# Side-chain swaps in a minibinder against a DUF5615 family PIN-like protein

The binder covered a largely hydrophobic surface of a DUF5615 family PIN-like protein from Cyanophyceae, formed by several β-strands and the helices and loops beside them. All structures and binding effects described here came from computation, not from experiment.

Target sequence: MSLRLLIDEDSQAKRLVELLRDAGHDVITAREADLMAKPDSLVLDYARQSGRLVLTKNSNDFNILHRADPNHPGILVVY

Starting binder, 93 residues: QEEEEEELRGSRSIAFVLARVKSVEEARLVLDVFKIIVAYLLIEEGVEEVVVGFKIYDGDGSYYIDYRRRVRNVEEFREVKREVRDLLVERLQ

Folding the sequences together gives this model.
């Protein structure tokens, strides 16, 4: 089994994306989804609509969005 | 030079997840991805340690688990997986 991931603009390290894809996960980056320079609310909405967990380093903005609407597949924060 | 080396070696990452998980099996998938991220940080980025956190909740935003642990290598992440699994089994009963 695998997860579906959306890699936020600030976390699009090519090596990390390669490792996740090599493990069989369905990874899309913010660049691939046309989400570059979009507000974090639109990034999380895309993740909700596509059933993806978001990987980001922006803890504050995503914590605020989580508290406003916790219905999402998940947020992984790395900083 | 000691301060410079300490800055390069003293790097620490924080990795945590906020996930809605209703079973141990769903948690396993999240933990597998998290292992890859932690291994990348320790091995490829060369950070000295990762503070690993899990906040797992149901659909209304209540927390089931609020777990936190420091890991310094990938082998220690095996313990994280076991501990999180045990907590989930206890809470989901």
């Amino acid at each position: 089994m695998s997860l579906r991931l959306l890699i936020d603009e600030d976390s699009q390290a090519k090596r990390l994306v390669e490792l996740l894809r090599d493990a069989g996960h369905d990874v899309i980056t913010a660049r691939e989804a046309d989400l570059m320079a979009k507000p974090d609310s639109l990034v999380l909405d895309y993740a909700r609509q596509s059933g993806r967990l978001v990987l980001t380093k922006n803890s504050n903005d995503f914590n605020i969005l989580h508290r406003a609407d916790p219905n999402h597949p998940g947020i992984l924060v790395v900083y | 030079q000691e301060e410079e080396e300490e800055e390069l070696r003293g790097s620490r990452s924080i990795a945590f997840v906020l996930a809605r998980v209703k079973s141990v099996e769903e948690a396993r998938l999240v933990l597998d991805v998290f292992k890859i991220i932690v291994a990348y940080l320790l091995i490829e980025e060369g950070v000295e340690e990762v503070v690993v956190g899990f906040k797992i909740y149901d659909g209304d935003g209540s927390y089931y688990i609020d777990y936190r642990r420091r890991v310094r290598n990938v082998e220690e992440f095996r313990e994280v997986k076991r501990e999180v699994r045990d907590l989930l089994v206890e809470r989901l009963q």

In the starting model, the binder's first strand paired with the target strand running from Ile75 to Tyr79. The binder's second helix lay across target Leu3, Leu5, Leu55 and the helical stretch from Arg15 to Leu20, while binder Tyr57, on the second strand, reached target His66, Pro70 and His72. Every swap was made in the binder, and each mutant was compared with the reference, the best design up to that point.

## 1. F34A and E44P

The binder bearing F34A and E44P was predicted to stick to the target less well than the reference. On the second helix, Ala34 lost the contact Phe34 had made with target Leu76. Pro44 still touched target Arg15 but could not replace the glutamate's salt bridge, and proline also tends to disrupt helices. Either swap could have been responsible.

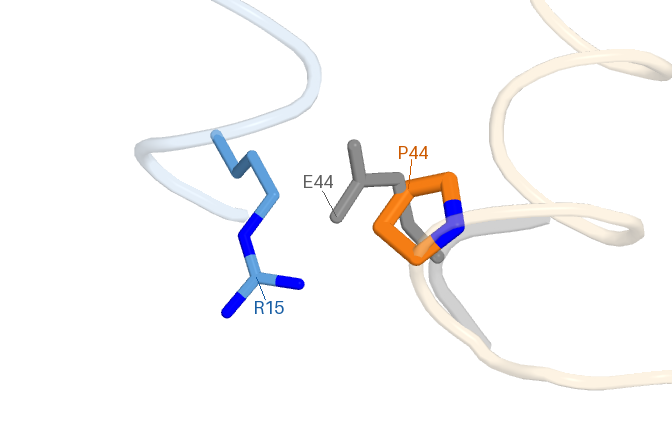
E44P beside target Arg15, with the old side chain in gray, the new one in orange and the target's residues in blue. Each close-up shows one of several predicted models, with close polar atoms joined by dashes; only those that persist from model to model count as bonds in the text.

## 2. V17E and G59M

With V17E and G59M, the predicted interaction suffered. Binder Val17 had rested against target Leu76, whereas Glu17 made a backbone hydrogen bond to Ile75. The strand pairing shifted: binder Ser13 took over from Ile14 at target Tyr79, and binder Arg12 approached the like-charged target Lys57. A carboxylate probably suited this hydrophobic site poorly. Loop position 59 only grazed target Pro70 with either residue.

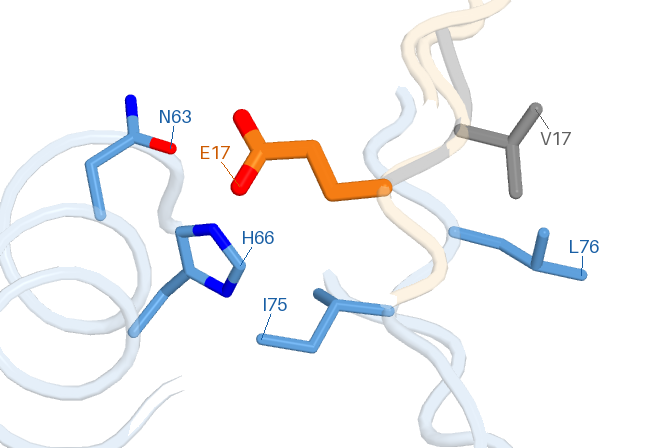
V17E with target Asn63, His66, Ile75 and Leu76.

## 3. A19V and R20P

After A19V and R20P, the modelled interface was plausibly more stable. On the first strand, Val19 settled against target Gly74, which alanine had only brushed. Pro20 gave up the arginine's hydrogen bond to target Asn71 and lay against Pro73. Compact nonpolar side chains seemed to suit this target loop, although the two contributions were not separated. Both swaps were carried into the new reference.

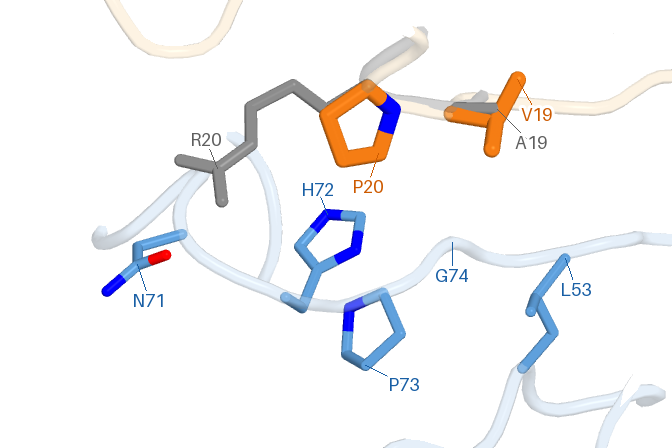
R20P and A19V with target Leu53 and the loop from Asn71 to Gly74.

## 4. F16N and Y57Q

The mutant carrying F16N and Y57Q was expected to bind more weakly than the reference. Binder Phe16 had contacted target Ser59 and Val77, with a backbone hydrogen bond to the latter, and Asn16 kept none of this. Gln57 merely skimmed target His66 and lost the tyrosine's hydrogen bonds to His72 and the Pro70 backbone. The smaller amides apparently could not stand in for the aromatic rings, though either might have caused the loss.

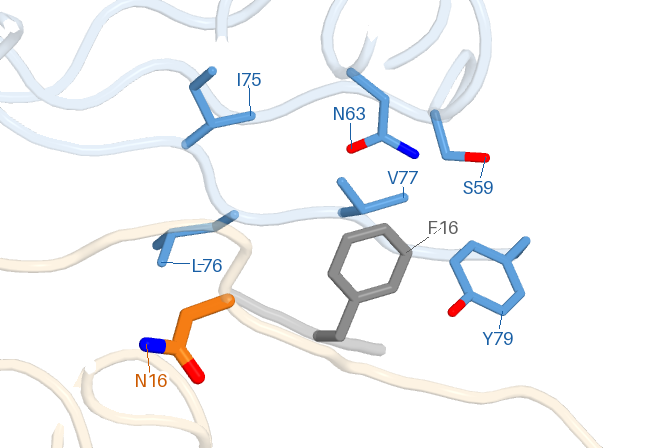
F16N with target Ser59, Asn63, Ile75, Leu76, Val77 and Tyr79.

## 5. E25I and I36H

With E25I and I36H, the computed interaction suffered greatly. On the second helix, Ile36 had nestled against target Leu19 and Leu20, while the more polar His36 touched Ala23 instead. Binder Asp32 gained a hydrogen bond to target His25, but binder Tyr57 lost its bond to the Pro70 backbone. Uncovering the leucines was a likely cost. Position 25 had no lasting target contact in either form, although an indirect effect remained possible.

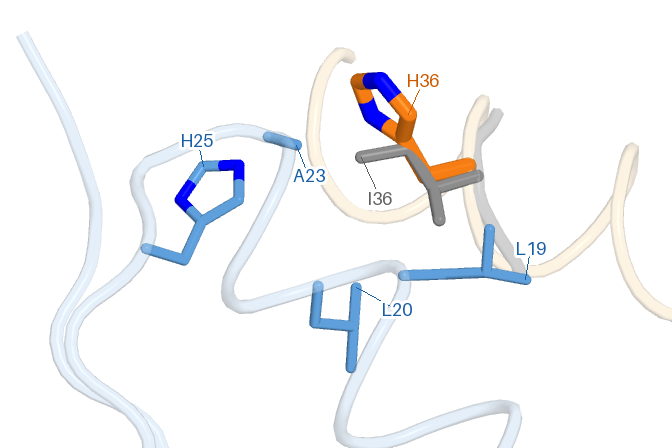
I36H with target Leu19, Leu20, Ala23 and His25.

## 6. I14L and F16S

Following I14L and F16S, the predicted interface was plausibly less stable. Both strand positions kept their backbone hydrogen bonds, but Leu14 no longer leaned on target Tyr79, and Ser16 lacked the ring's contacts with target Ser59 and Val77. Backbone pairing alone thus appeared insufficient. Leucine and serine also favor β-strands less than the residues they replaced.

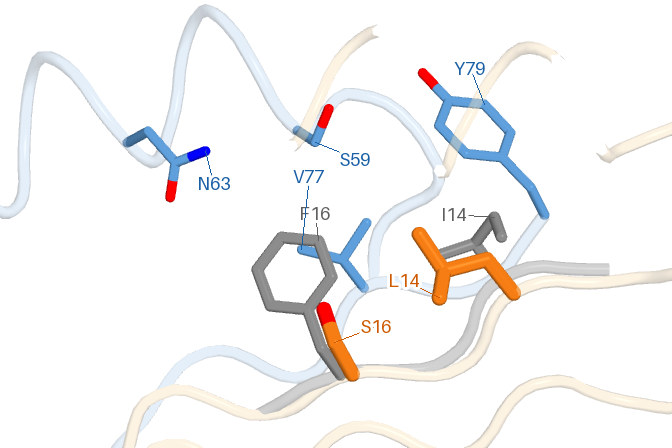
F16S and I14L with target Ser59, Asn63, Val77 and Tyr79.

## 7. I14A and F16R

The binder with I14A and F16R was predicted to hold the target less tightly than the reference. Ala14 retained both the backbone bond and the contact with target Tyr79. Arg16 kept the backbone bond to target Val77 and added a hydrogen bond to Tyr79, but lost the phenylalanine's packing. As with asparagine and serine, a polar residue here accompanied a setback, always alongside another swap.

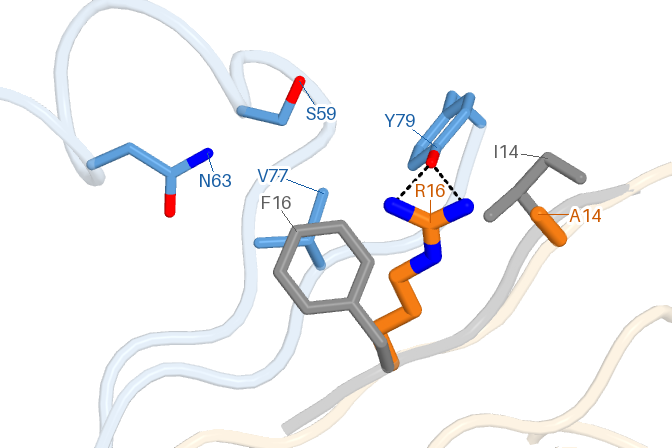
F16R and I14A with target Ser59, Asn63, Val77 and Tyr79.

## 8. L29I and Y40Q

With L29I and Y40Q, the predicted interaction was essentially unaffected. On the second helix, Ile29 covered target Met1, Ser2 and Leu3 just as leucine had. Gln40 stayed against target Leu16 and Leu19 but let go of Arg15, and binder Val33 gained contact with target Leu20. Both positions seemed to allow some variation. The reference was retained.

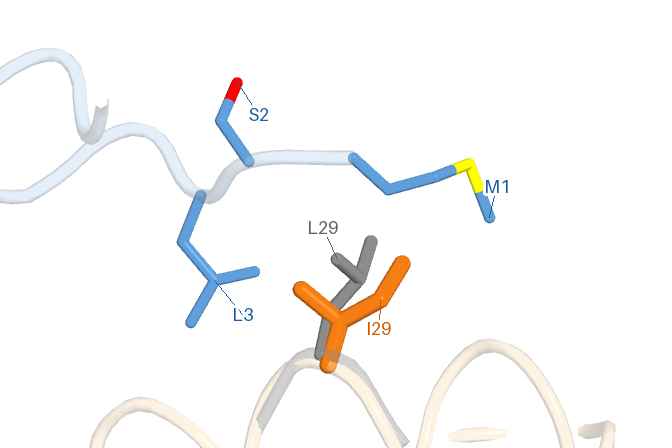
L29I with target Met1, Ser2 and Leu3.

## 9. E25V and Y40M

After E25V and Y40M, the modelled interface was plausibly less stable. Val25 made only a glancing contact with target Met1. Met40, like Gln40, kept target Leu16 and Leu19 and lost Arg15, so that loss alone did not explain the result. Here binder Leu41 also parted from target Val78, and binder Glu44 stopped packing against Arg15. These changes, or the removal of Glu25, may have mattered.

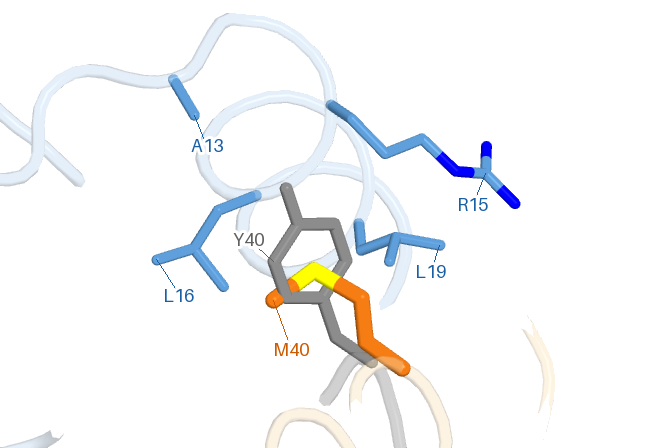
Y40M with target Ala13, Arg15, Leu16 and Leu19.

## 10. A15I and E44M

The mutant bearing A15I and E44M was expected to stick less well than the reference. On the first strand, Ile15 came no more than fleetingly near target Val77 and Val78, like the alanine before it. Met44 lay against target Arg15 and Leu19 but formed no salt bridge. The added nonpolar contact probably did not make up for the missing charge pair.

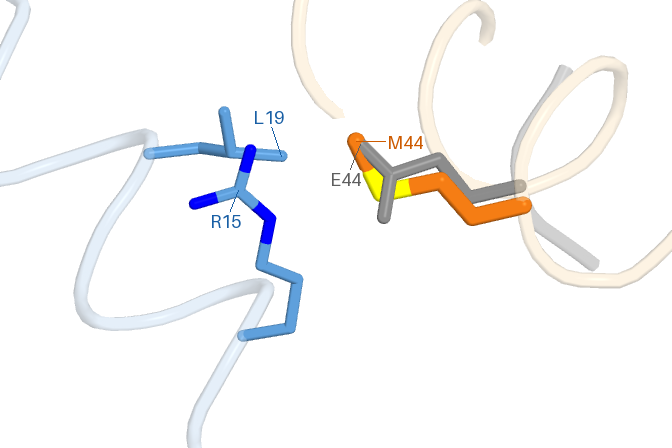
E44M with target Arg15 and Leu19.

## 11. R12E and E44M

With R12E and E44M, the computed interaction suffered. Binder Arg12 had made no persistent target contact, and Glu12 only brushed target Val78 and Tyr79. Met44 again traded the salt bridge to target Arg15 for contact with Leu19. The recurring loss with different partner swaps pointed to the value of Glu44, without isolating it.

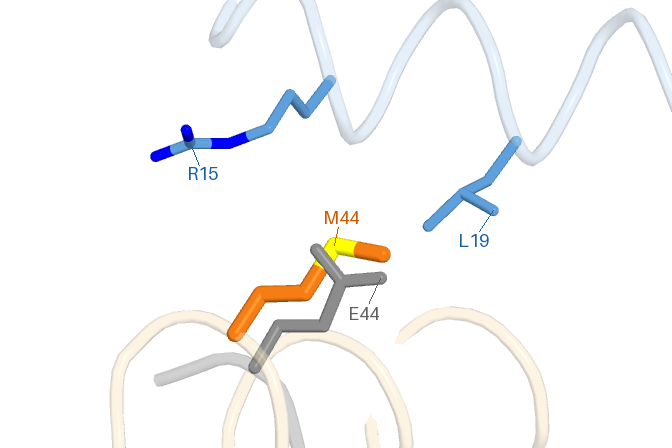
The E44M swap of this mutant, with target Arg15 and Leu19.

## 12. V17F and V19M

Following V17F and V19M, the predicted interface was plausibly less stable. Phe17 reached target Ile75 as well as Leu76, but Met19 loosened the valine's hold on target Gly74, and binder Pro20 came away from target Pro73. The larger side chains may have kept this end of the strand from seating closely.

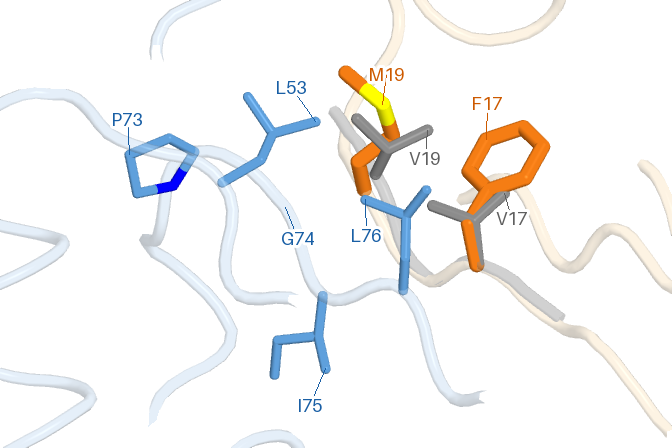
V17F and V19M with target Leu53 and the stretch from Pro73 to Leu76.

## 13. V17E and L18F

The binder carrying V17E and L18F was predicted to bind far more weakly than the reference. Glu17 left target Leu76 for Val77 and a backbone bond to Ile75. Phe18 kept the leucine's contact with target His66 and backbone bond to Ile75, and added packing against Asn63 and Ile75. Binder Ser13 again displaced Ile14 at target Tyr79. This shift appeared in both V17E mutants, suggesting that the glutamate disturbed the pairing, though the bulky Phe18 may have added to the penalty.

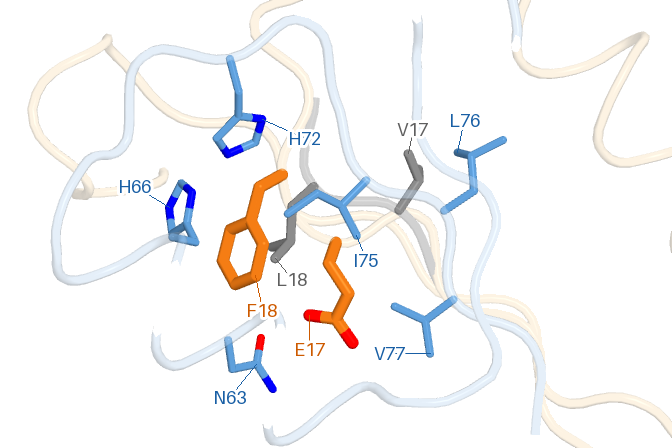
L18F and V17E with target Asn63, His66, His72, Ile75, Leu76 and Val77.

## 14. L18T and K35E

With L18T and K35E, the predicted interaction benefited. Thr18 preserved the contact with target His66 and the backbone bond to Ile75, and its small β-branched side chain may have suited the strand. Helix position 35 had no stable target contact before or after. Elsewhere, binder Val30 gained target Leu53 and binder Ile37 gained target Leu76, while binder Phe16 lost its packing against target Ser59 and Val77. The helix may have seated better, but neither swap could be credited alone. Both entered the new reference.

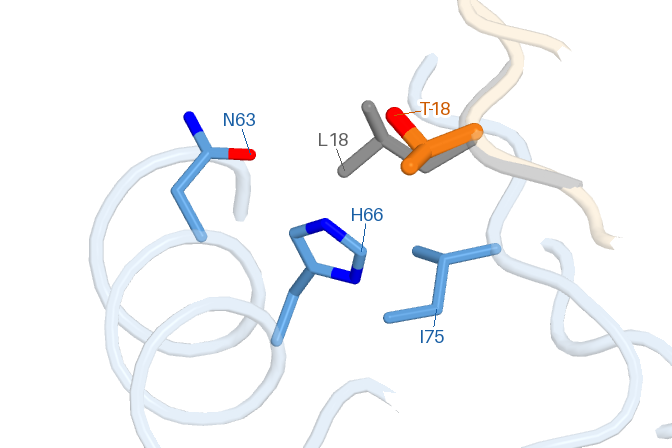
L18T with target Asn63, His66 and Ile75.

## 15. P20F and E25D

After P20F and E25D, the modelled interface was plausibly much less stable. Binder Pro20 had fitted against target His72 and Pro73, whereas Phe20 only skimmed the loop. Binder Tyr57 lost its hold on target Pro70, and binder Val30 left target Leu53. The large ring probably fitted the loop poorly. Asp25 scarcely reached target Met1, and contacts did not explain why every swap of Glu25 accompanied a setback.

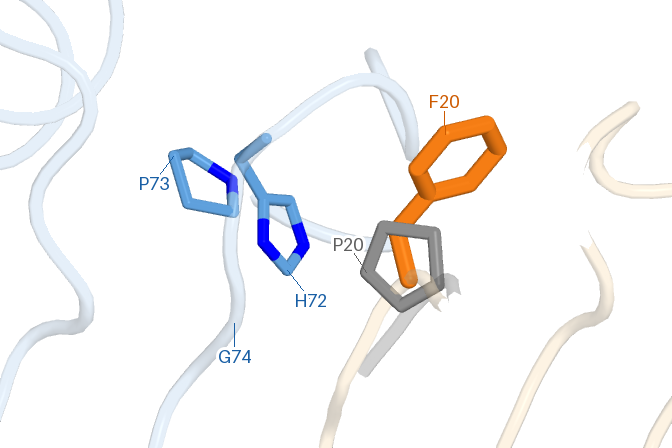
P20F with target His72, Pro73 and Gly74.

## 16. V17A and Y57E

The mutant with V17A and Y57E was expected to stick to the target less well than the reference. Ala17 was too short to maintain the contact with target Leu76. Glu57 only grazed target His66 and Pro70 and, like Gln57, lacked the tyrosine's hydrogen bonds. Binder Val30 and Ile37 also withdrew from target Leu53 and Leu76, respectively, with Ile37 moving to Val78. Both swaps plausibly contributed.

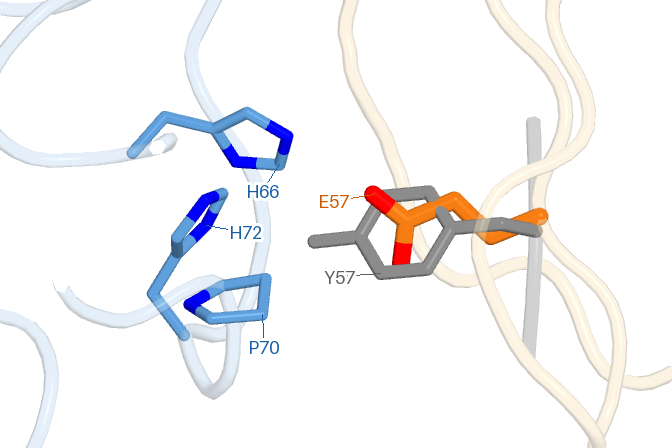
Y57E with target His66, Pro70 and His72.

## 17. Q1N and E3L

With Q1N and E3L, the computed interaction suffered. Neither position, at the binder's N-terminus and in its first helix, made lasting contact with the target before or after. Binder Val30 lost its contact with target Leu53, but the contacts did not show how these distant swaps led to the result.

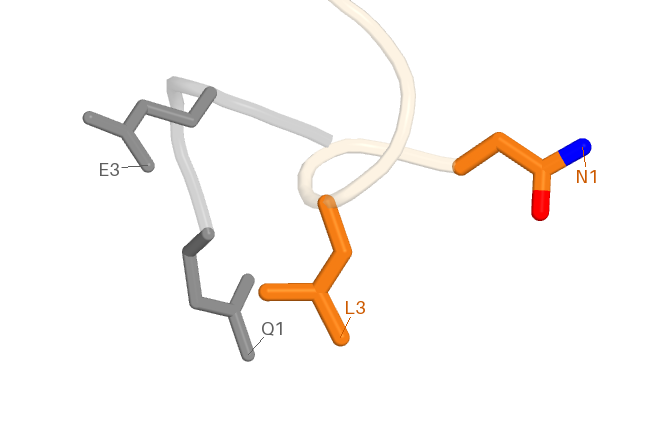
Q1N and E3L, with the old binder laid onto the new pose and no target residue near enough to draw.

## The best design and what the target favored

Mutant 14 was the best design, differing from the start by L18T, A19V, R20P and K35E. It was predicted to bind far better than the starting binder, and its interface was modelled with confidence.

Final binder: QEEEEEELRGSRSIAFVTVPVKSVEEARLVLDVFEIIVAYLLIEEGVEEVVVGFKIYDGDGSYYIDYRRRVRNVEEFREVKREVRDLLVERLQ

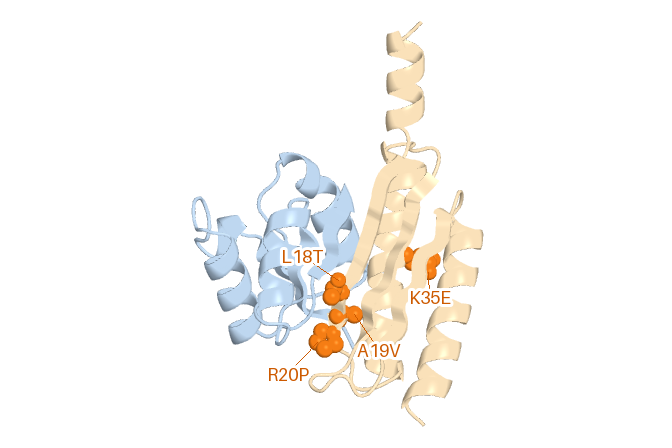
The whole final complex, with the target in pale blue, the binder in pale orange and the side chains that differ from the start as orange spheres.

Because swaps came in pairs, preferences at single positions remained inferences. The predictions favored a binder strand hydrogen-bonded through Ile14, Phe16 and Thr18 to the backbone of target Tyr79, Val77 and Ile75. Phenylalanine fared better at position 16 than polar residues, even though its packing was absent from the final model. Compact side chains suited the rest of the strand: Val17 against target Leu76, Thr18 against His66, and Val19 and Pro20 against the loop from His72 to Gly74.

On the binder's helix, the predictions favored nonpolar residues at positions 29, 30, 33, 34, 36, 37 and 41, covering the target's leucine-rich surface and Val78. Isoleucine at 29 and glutamine at 40 were tolerated together. At the margins, the preferred residues were binder Glu44, for its salt bridge to target Arg15, and binder Tyr57, whose ring and hydroxyl engaged target His66, Pro70 and His72.

The predictions argued against charge or a change of size at binder position 17, bulky residues at 18 to 20, alanine at 34, histidine at 36, an uncharged residue at 44, and smaller polar replacements for Tyr57.